Improving a minibinder against a bacterial plasmid pRiA4b Orf3-like domain-containing protein

Target sequence: MSSPTIYQLKIALEGTKPSIWRRVLVPSDIKLGTLHLAIQVSMGWSNAHLHQFFNRELEYYGPVELAADSEVKDESQIKLSQLLTTEHDSIRYEYDFGDGWMHLILLEKILPIDSHEKLPYCSMSKRACPPEDCGGIWGYADLQKILADPQHEQYTEMTEILGSGFDPEYVNRRKINQLLFKHCQ

Starting binder: MERFLKFLLKVLIREIMRVYRALQAERERNGQGRKPSPREQELIARLRFLWRIYPIVRAIYRRVRR

In silico complex, binder last:
């Protein structure tokens, strides 16, 4: 292993329209367990569900619970640079096996280690993450229809569950970066 | 008790993964972007039920192991 570099990752939800994504800078030798936490923070989820990473060869990496009794390898020992080596390489990440939030993690650029002082760092973002437990791609599409129509029979119920102020376009990137600094070292 | 709880945790993980793989297969058959089929809904419910139980058993196991 040579000295680490910085990987610029685009982490995009698959199947959402319009797209929901984050651009995150990480050290190339970030462990997958730390990357998992960085994705959770960047999306705004609560790490309440199982997850796994996998590549095109269907090699799976995940939390120790899964690795202990399955073909899933323990993510805590795997550096991202072992899986992504060349710009445009990608892996997938699934969060919440029930809702099935699939992400494509794309290595966009490899940057010199001294090009950014705080890592991980979310440099760009698009749209709010779907709420926890909203029912995956289909459930979120349905939720958005409900929230767009104040006359919908479920409108009041859904706004009370989510709390007033859910905005599908809003991302508090400053808060994301504070949490990345605090929790993803 | 410790050995029983450890065995139960292994059984729970195996069942979670079995249900998850069945759900993946059902999703591949039915495609994305539409309402989950009744079979998919059943599998999702089973998966969530098992995931509600697993942390409880793990917490008890960790307490007993000490």
């Amino acid at each position: 292993m040579s000295s680490p570099t910085i990987y610029q990752l685009k982490i995009a939800l698959e199947g959402t329209k319009p797209s929901i994504w984050r651009r995150v800078l990480v050290p190339s030798d970030i462990k997958l367990g730390t990357l998992h936490l960085a994705i959770q923070v960047s999306m705004g989820w609560s790490n309440a569900h199982l997850h796994q990473f996998f590549n095109r060869e269907l090699e799976y990496y995940g939390p120790v619970e899964l690795a202990a009794d399955s073909e899933v390898k323990d993510e805590s020992q795997i550096k991202l640079s072992q899986l992504l080596t060349t710009e445009h390489d990608s892996i997938r990440y699934e969060y919440d096996f029930g809702d099935g939030w699939m992400h494509l993690i794309l290595l966009e650029k490899i940057l010199p280690i001294d090009s950014h002082e705080k890592l991980p760092y979310c440099s760009m973002s698009k749209r709010a993450c779907p709420p926890e437990d909203c029912g995956g791609i289909w459930g979120y599409a349905d939720l958005q229809k409900i929230l767009a129509d104040p006359q919908h029979e479920q409108y009041t119920e859904m706004t009370e569950i989510l709390g007033s102020g859910f905005d599908p376009e809003y991302v508090n990137r400053r808060k994301i970066n504070q949490l990345l600094f605090k929790h993803c070292q | 008790m410790e050995r029983f709880l450890k065995f139960l945790l292994k059984v729970l993980i195996r069942e979670i993964m079995r249900v998850y793989r069945a759900l993946q297969a059902e999703r591949e058959r039915n495609g994305q972007g539409r309402k989950p089929s009744p079979r998919e809904q059943e599998l999702i419910a089973r998966l969530r039920f098992l995931w509600r139980i697993y942390p409880i058993v793990r917490a008890i196991y960790r307490r007993v192991r000490r």

Every structure and binding outcome here comes from computation, and nothing has been measured.

Does Y20I weaken the starting binder's hold on the target? Yes, it is predicted to. Tyr20, in the binder's first helix, hydrogen-bonds to target Gln52 and Glu94 and rests against Glu94 and Phe97. Isoleucine has no hydroxyl and keeps only the Phe97 contact. Binder Gln24 gains a hydrogen bond to Glu94, apparently too little compensation, and binder Met17 loses touch with Phe97. The starting design remains the template, the best design so far.

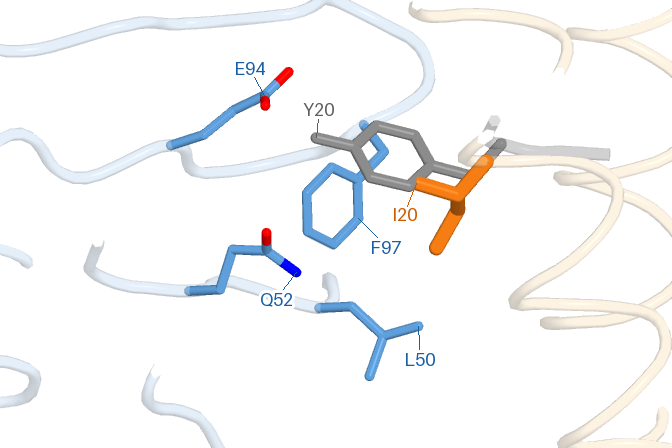
Y20I beside target Gln52, Glu94 and Phe97, with the old side chain gray, the new one orange and target residues blue. Dashes in these pictures mark polar contacts in a single prediction; the text goes by what most predictions agree on, which may be fewer bonds.

Compare I13M+K35P with the template: which binds more tightly? The variant, according to the prediction. In the first helix, Ile13 touches only target Leu66, whereas the longer, flexible Met13 also reaches Leu50 and Glu65. In the binder's loop, Pro35 lies against target Trp138 as lysine did, and may stiffen the backbone. Binder Arg34 gains a backbone hydrogen bond to Trp138, and binder Arg27 a salt bridge to Glu94. Either mutation could be responsible, and both enter the template.

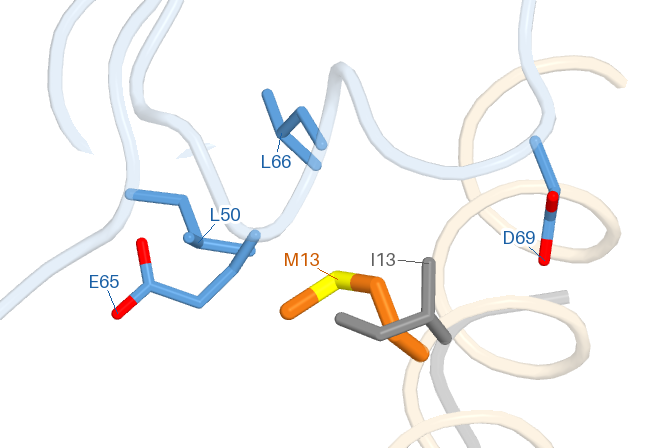
I13M with target Leu50, Glu65, Leu66 and Asp69.

Is M13A+P35K a gain-of-affinity change? No, predicted affinity falls sharply. Alanine only grazes target Glu65, giving up both leucines. The restored Lys35 still meets Trp138, but binder Arg34 loses its hydrogen bond there, and binder Arg14 its salt bridge to Asp69. Lost nonpolar packing is a plausible cause, though this step cannot separate the two mutations. The template keeps Met13 and Pro35.

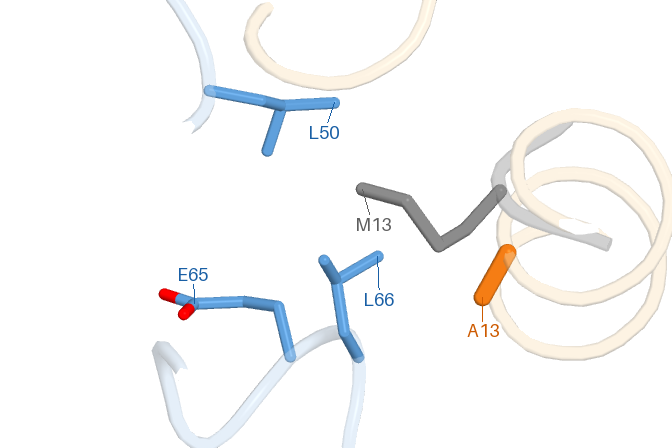
M13A with target Leu50, Glu65 and Leu66.

True or false: with L8I+R48K, the binder no longer binds as well as the template. False; it is expected to bind about as well. Position 8, in the first helix, makes no lasting target contact with either side chain. In the second helix, Lys48 preserves the positive charge of Arg48 and its salt bridge to target Asp99. Neither mutation is kept.

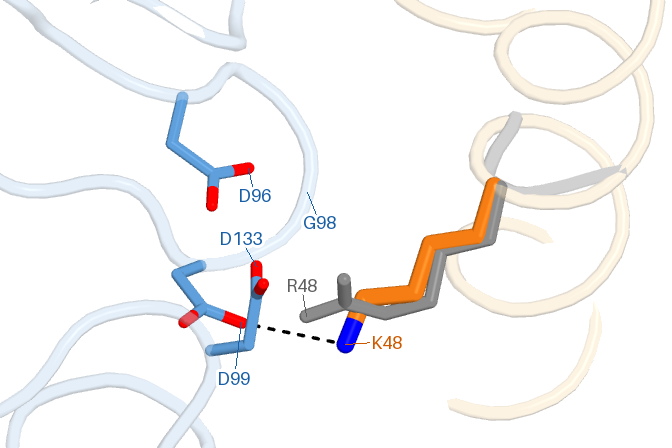
R48K near target Asp96, Gly98, Asp99 and Asp133.

Does K10N+R48A weaken binding? Yes, severely in the model. Neither lysine nor asparagine at binder position 10 steadily engages the target. Alanine at 48 cannot pair with target Asp99, and binder Arg27 also loses its bridge to Glu94. Removing a positive charge from this acidic patch is the likelier cause, although K10N may contribute. The template stands.

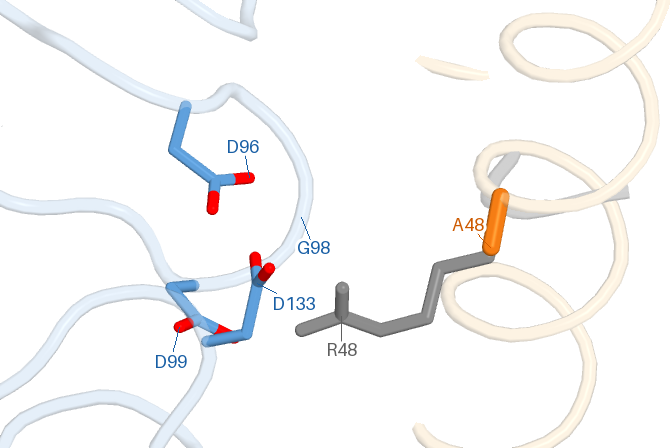
R48A near target Asp96, Gly98, Asp99 and Asp133.

Which binds more tightly, G33Y+P35Y or the template? The template, by a wide predicted margin. In the binder's loop, Gly33 brushes target Trp138 and Pro35 sits against it. With two tyrosines, no reliable binding arrangement emerges. Glycine and proline have unusual backbone preferences, so replacing both with bulky rings may distort the loop. The pair is discarded.

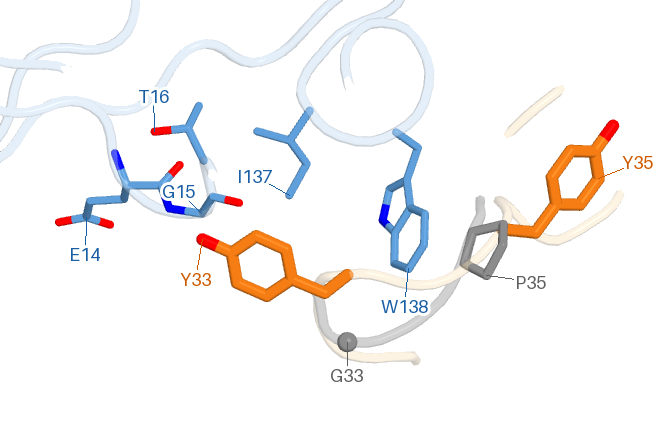
G33Y+P35Y laid onto the template's pose, near target Ile137 and Trp138.

Does M17I+R27L bring a gain in affinity? No, computed affinity drops steeply. In the template's first helix, Met17 contacts target Leu66 and Phe97, while Arg27 pairs with Glu94 and hydrogen-bonds to the backbone of Phe97 and Gly98. Leucine can form none of these polar links. The variant docks differently, with Ile17 against target Phe54 and Arg92, and Leu27 against target Gly15 and Lys17. Either mutation may have dislodged it, and neither is retained.

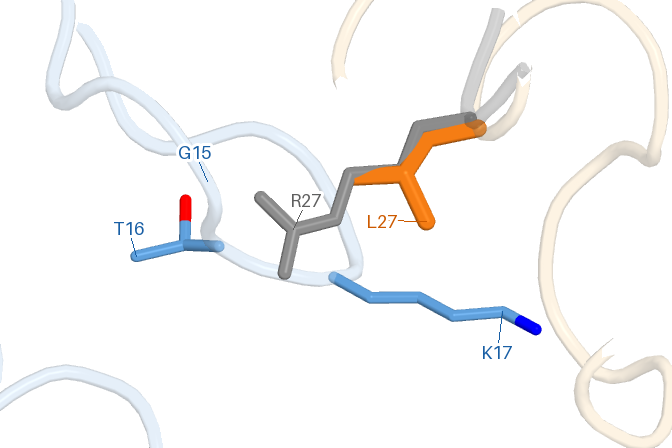
R27L near target Gly15, Thr16 and Lys17, with the old binder laid onto the new pose.

True or false: P35F+W51R binds less well than the template. True; it is predicted to bind far less well. Trp51, in the binder's second helix, hydrogen-bonds to the backbone of target Ala48 and covers His49 and Leu50. Arginine lacks that broad aromatic face, while Phe35 removes the loop's proline beside target Trp138. The model cannot place this variant with confidence, so the template is unchanged.

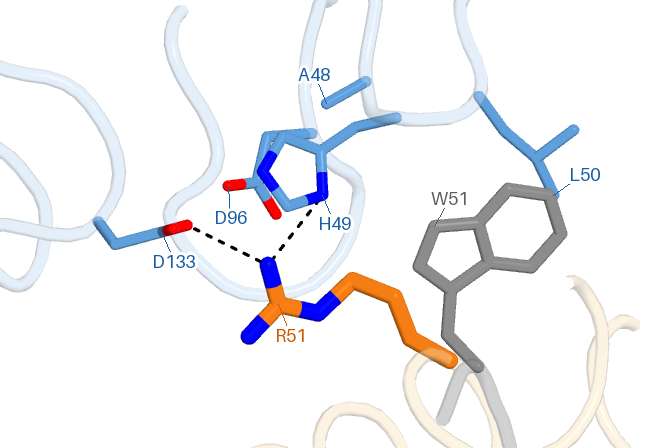
W51R with target Ala48, His49 and Leu50.

Does R48K alone weaken binding? No, modelled binding looks essentially unaffected. Binder Lys48 retains arginine's salt bridge to target Asp99 and also touches Gly98. This suggests that the charge matters more than which side chain supplies it. The template keeps Arg48.

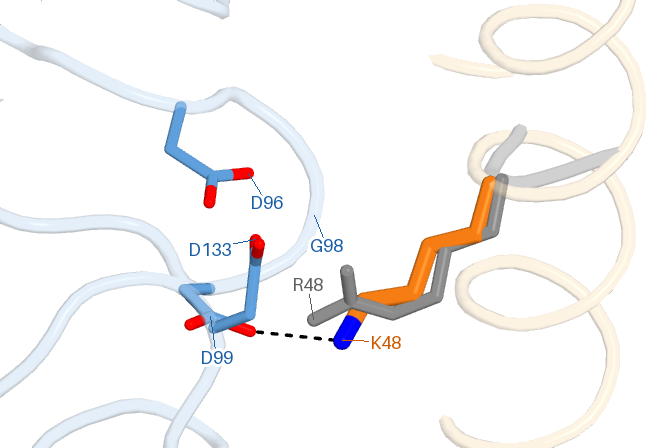
R48K beside target Gly98 and Asp99.

Compare Y54H with the template: which holds the target better? The template is predicted to, by far. Tyr54, in the binder's second helix, only skims target Glu65, yet the smaller, more polar histidine leaves no dependable pose. So light a contact does not explain the loss. Tyr54 stays.

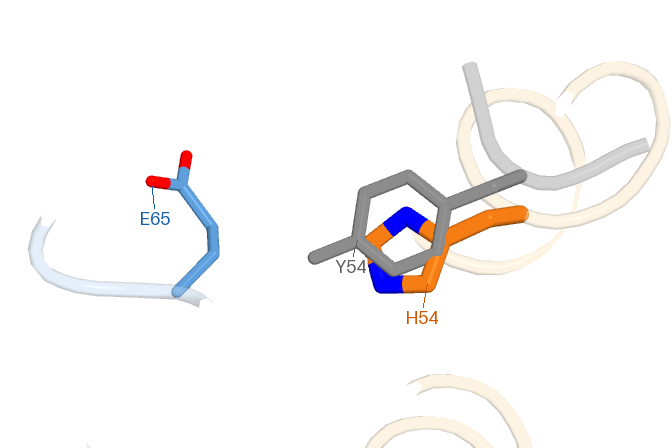
Y54H near target Glu65.

Is R3E+R48K a gain-of-affinity change? Yes, predicted affinity improves. Position 3, near the start of the first helix, has no stable target contact as arginine or glutamate. Binder Lys48 maintains the bridge to target Asp99, while binder Met17 slips off Phe97. Since R48K alone made little difference, R3E is the likely source of the gain, though the contacts do not show why. Both mutations join the template.

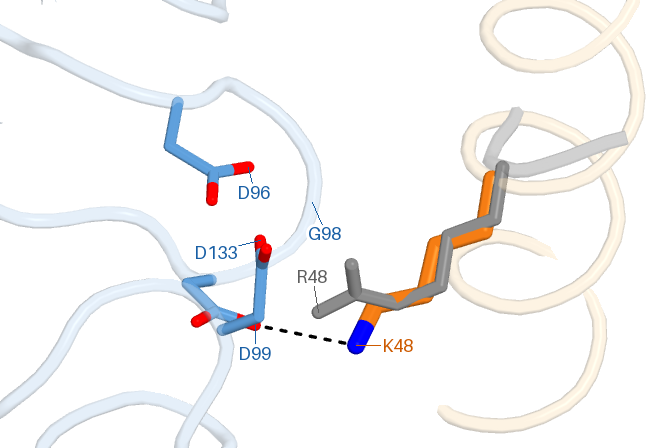
R48K with target Asp96, Gly98, Asp99 and Asp133.

True or false: M17R+R27I leaves the binder with a weaker hold than the template's. True; the computed loss is large, and no convincing pose remains. Arg17 puts a charge where methionine lay against target Leu66. Ile27 cannot reproduce arginine's bonds to target Glu94 and the Phe97 and Gly98 backbone. Either could be damaging, and both are dropped.

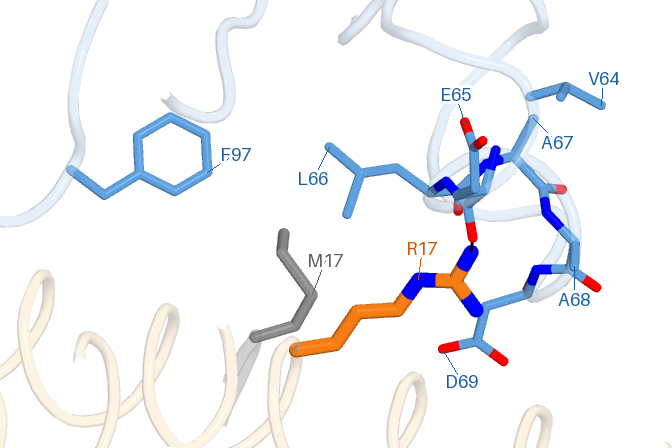
M17R near target Leu66, Asp69 and Phe97.

Does Y20E+K48P weaken binding? Yes, greatly, in a prediction that finds no trustworthy complex. Binder Glu20 would replace tyrosine's ring and hydrogen bonds with a negative charge facing target Glu94. Pro48 removes the partner of target Asp99 and may kink the second helix. Their shares of the loss are unknown, and the template carries on.

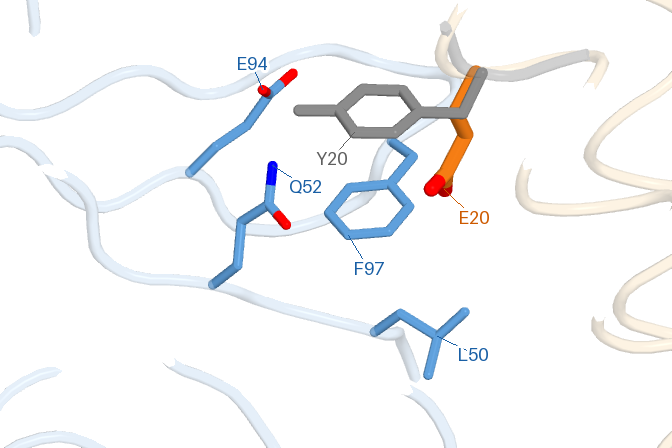
Y20E laid onto the template's pose, near target Gln52, Glu94 and Phe97.

Which binds more tightly, P55K or the template? The P55K variant is expected to. Pro55, in the second helix, has no persistent target contact, and Lys55 just reaches target Ala48. That seems too little to account for the gain; replacing proline may instead steady the helix by restoring a backbone hydrogen bond. P55K enters the template.

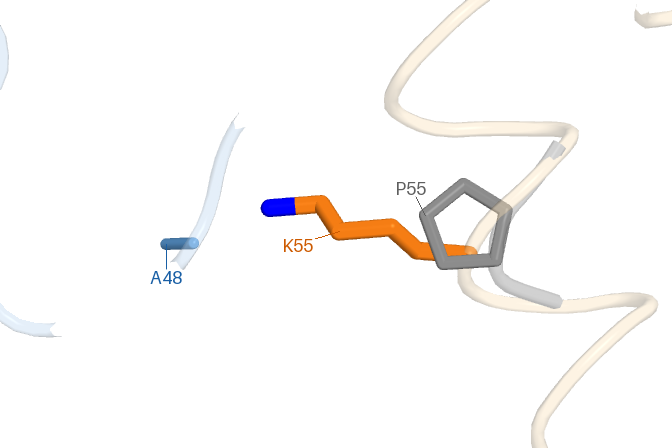
P55K near target Ala48.

Does M17L+Y20L raise affinity? No, it lowers predicted affinity. Binder Leu17 touches target Asp69 instead of Leu66. Leu20, like isoleucine earlier, keeps Phe97 but loses the hydrogen bonds to Gln52 and Glu94, and binder Arg27 lets go of Glu94. New links from binder Lys55 to the Ala48 backbone and from binder Arg58 to Glu65 apparently do not make up the difference. Neither mutation is adopted.

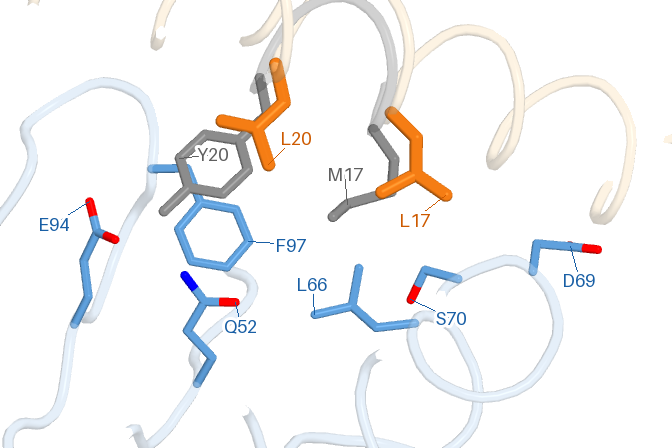
M17L+Y20L with target Gln52, Leu66, Asp69, Glu94 and Phe97.

The best design overall carries R3E+I13M+K35P+R48K+P55K. It has a confidently modelled interface and is predicted to bind far better than the starting design.

Final binder: MEEFLKFLLKVLMREIMRVYRALQAERERNGQGRPPSPREQELIARLKFLWRIYKIVRAIYRRVRR

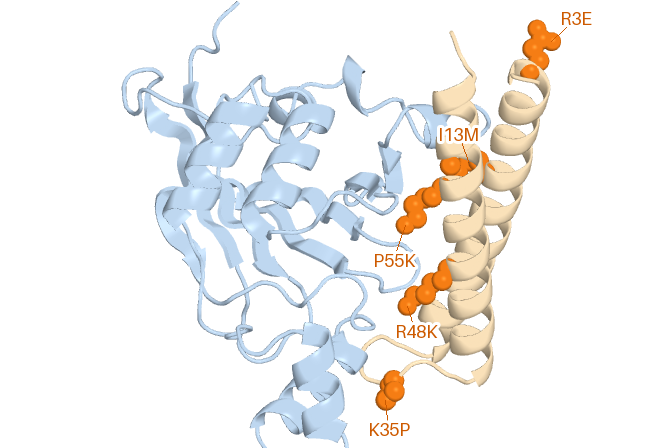
The final complex, with the target pale blue, the binder pale orange and side chains that differ from the start as orange spheres.

For this target, the predictions favor nonpolar packing flanked by positive charges. Methionines at binder positions 13 and 17 cover target Leu66, with Met13 also reaching Leu50, and binder Leu47 meets Phe97. Aromatics that can hydrogen-bond suit position 20, where tyrosine engages target Gln52 and Glu94, and position 51, where tryptophan engages Ala48 and His49. Binder Arg14, Arg27 and either lysine or arginine at 48 pair with target Asp69, Glu94 and Asp99, respectively. Binder Pro35 and Pro36 rest on target Trp138. The predictions also favor Glu3, Tyr54 and Lys55 in the binder, for reasons the contacts leave unclear.

They argue against isoleucine at 20 and histidine at 54. On the less direct evidence of paired mutations, they also discourage shrinking Met13, replacing Met17 or Trp51, removing the charge at 27 or 48, placing leucine or glutamate at 20, and putting bulky aromatics into the loop.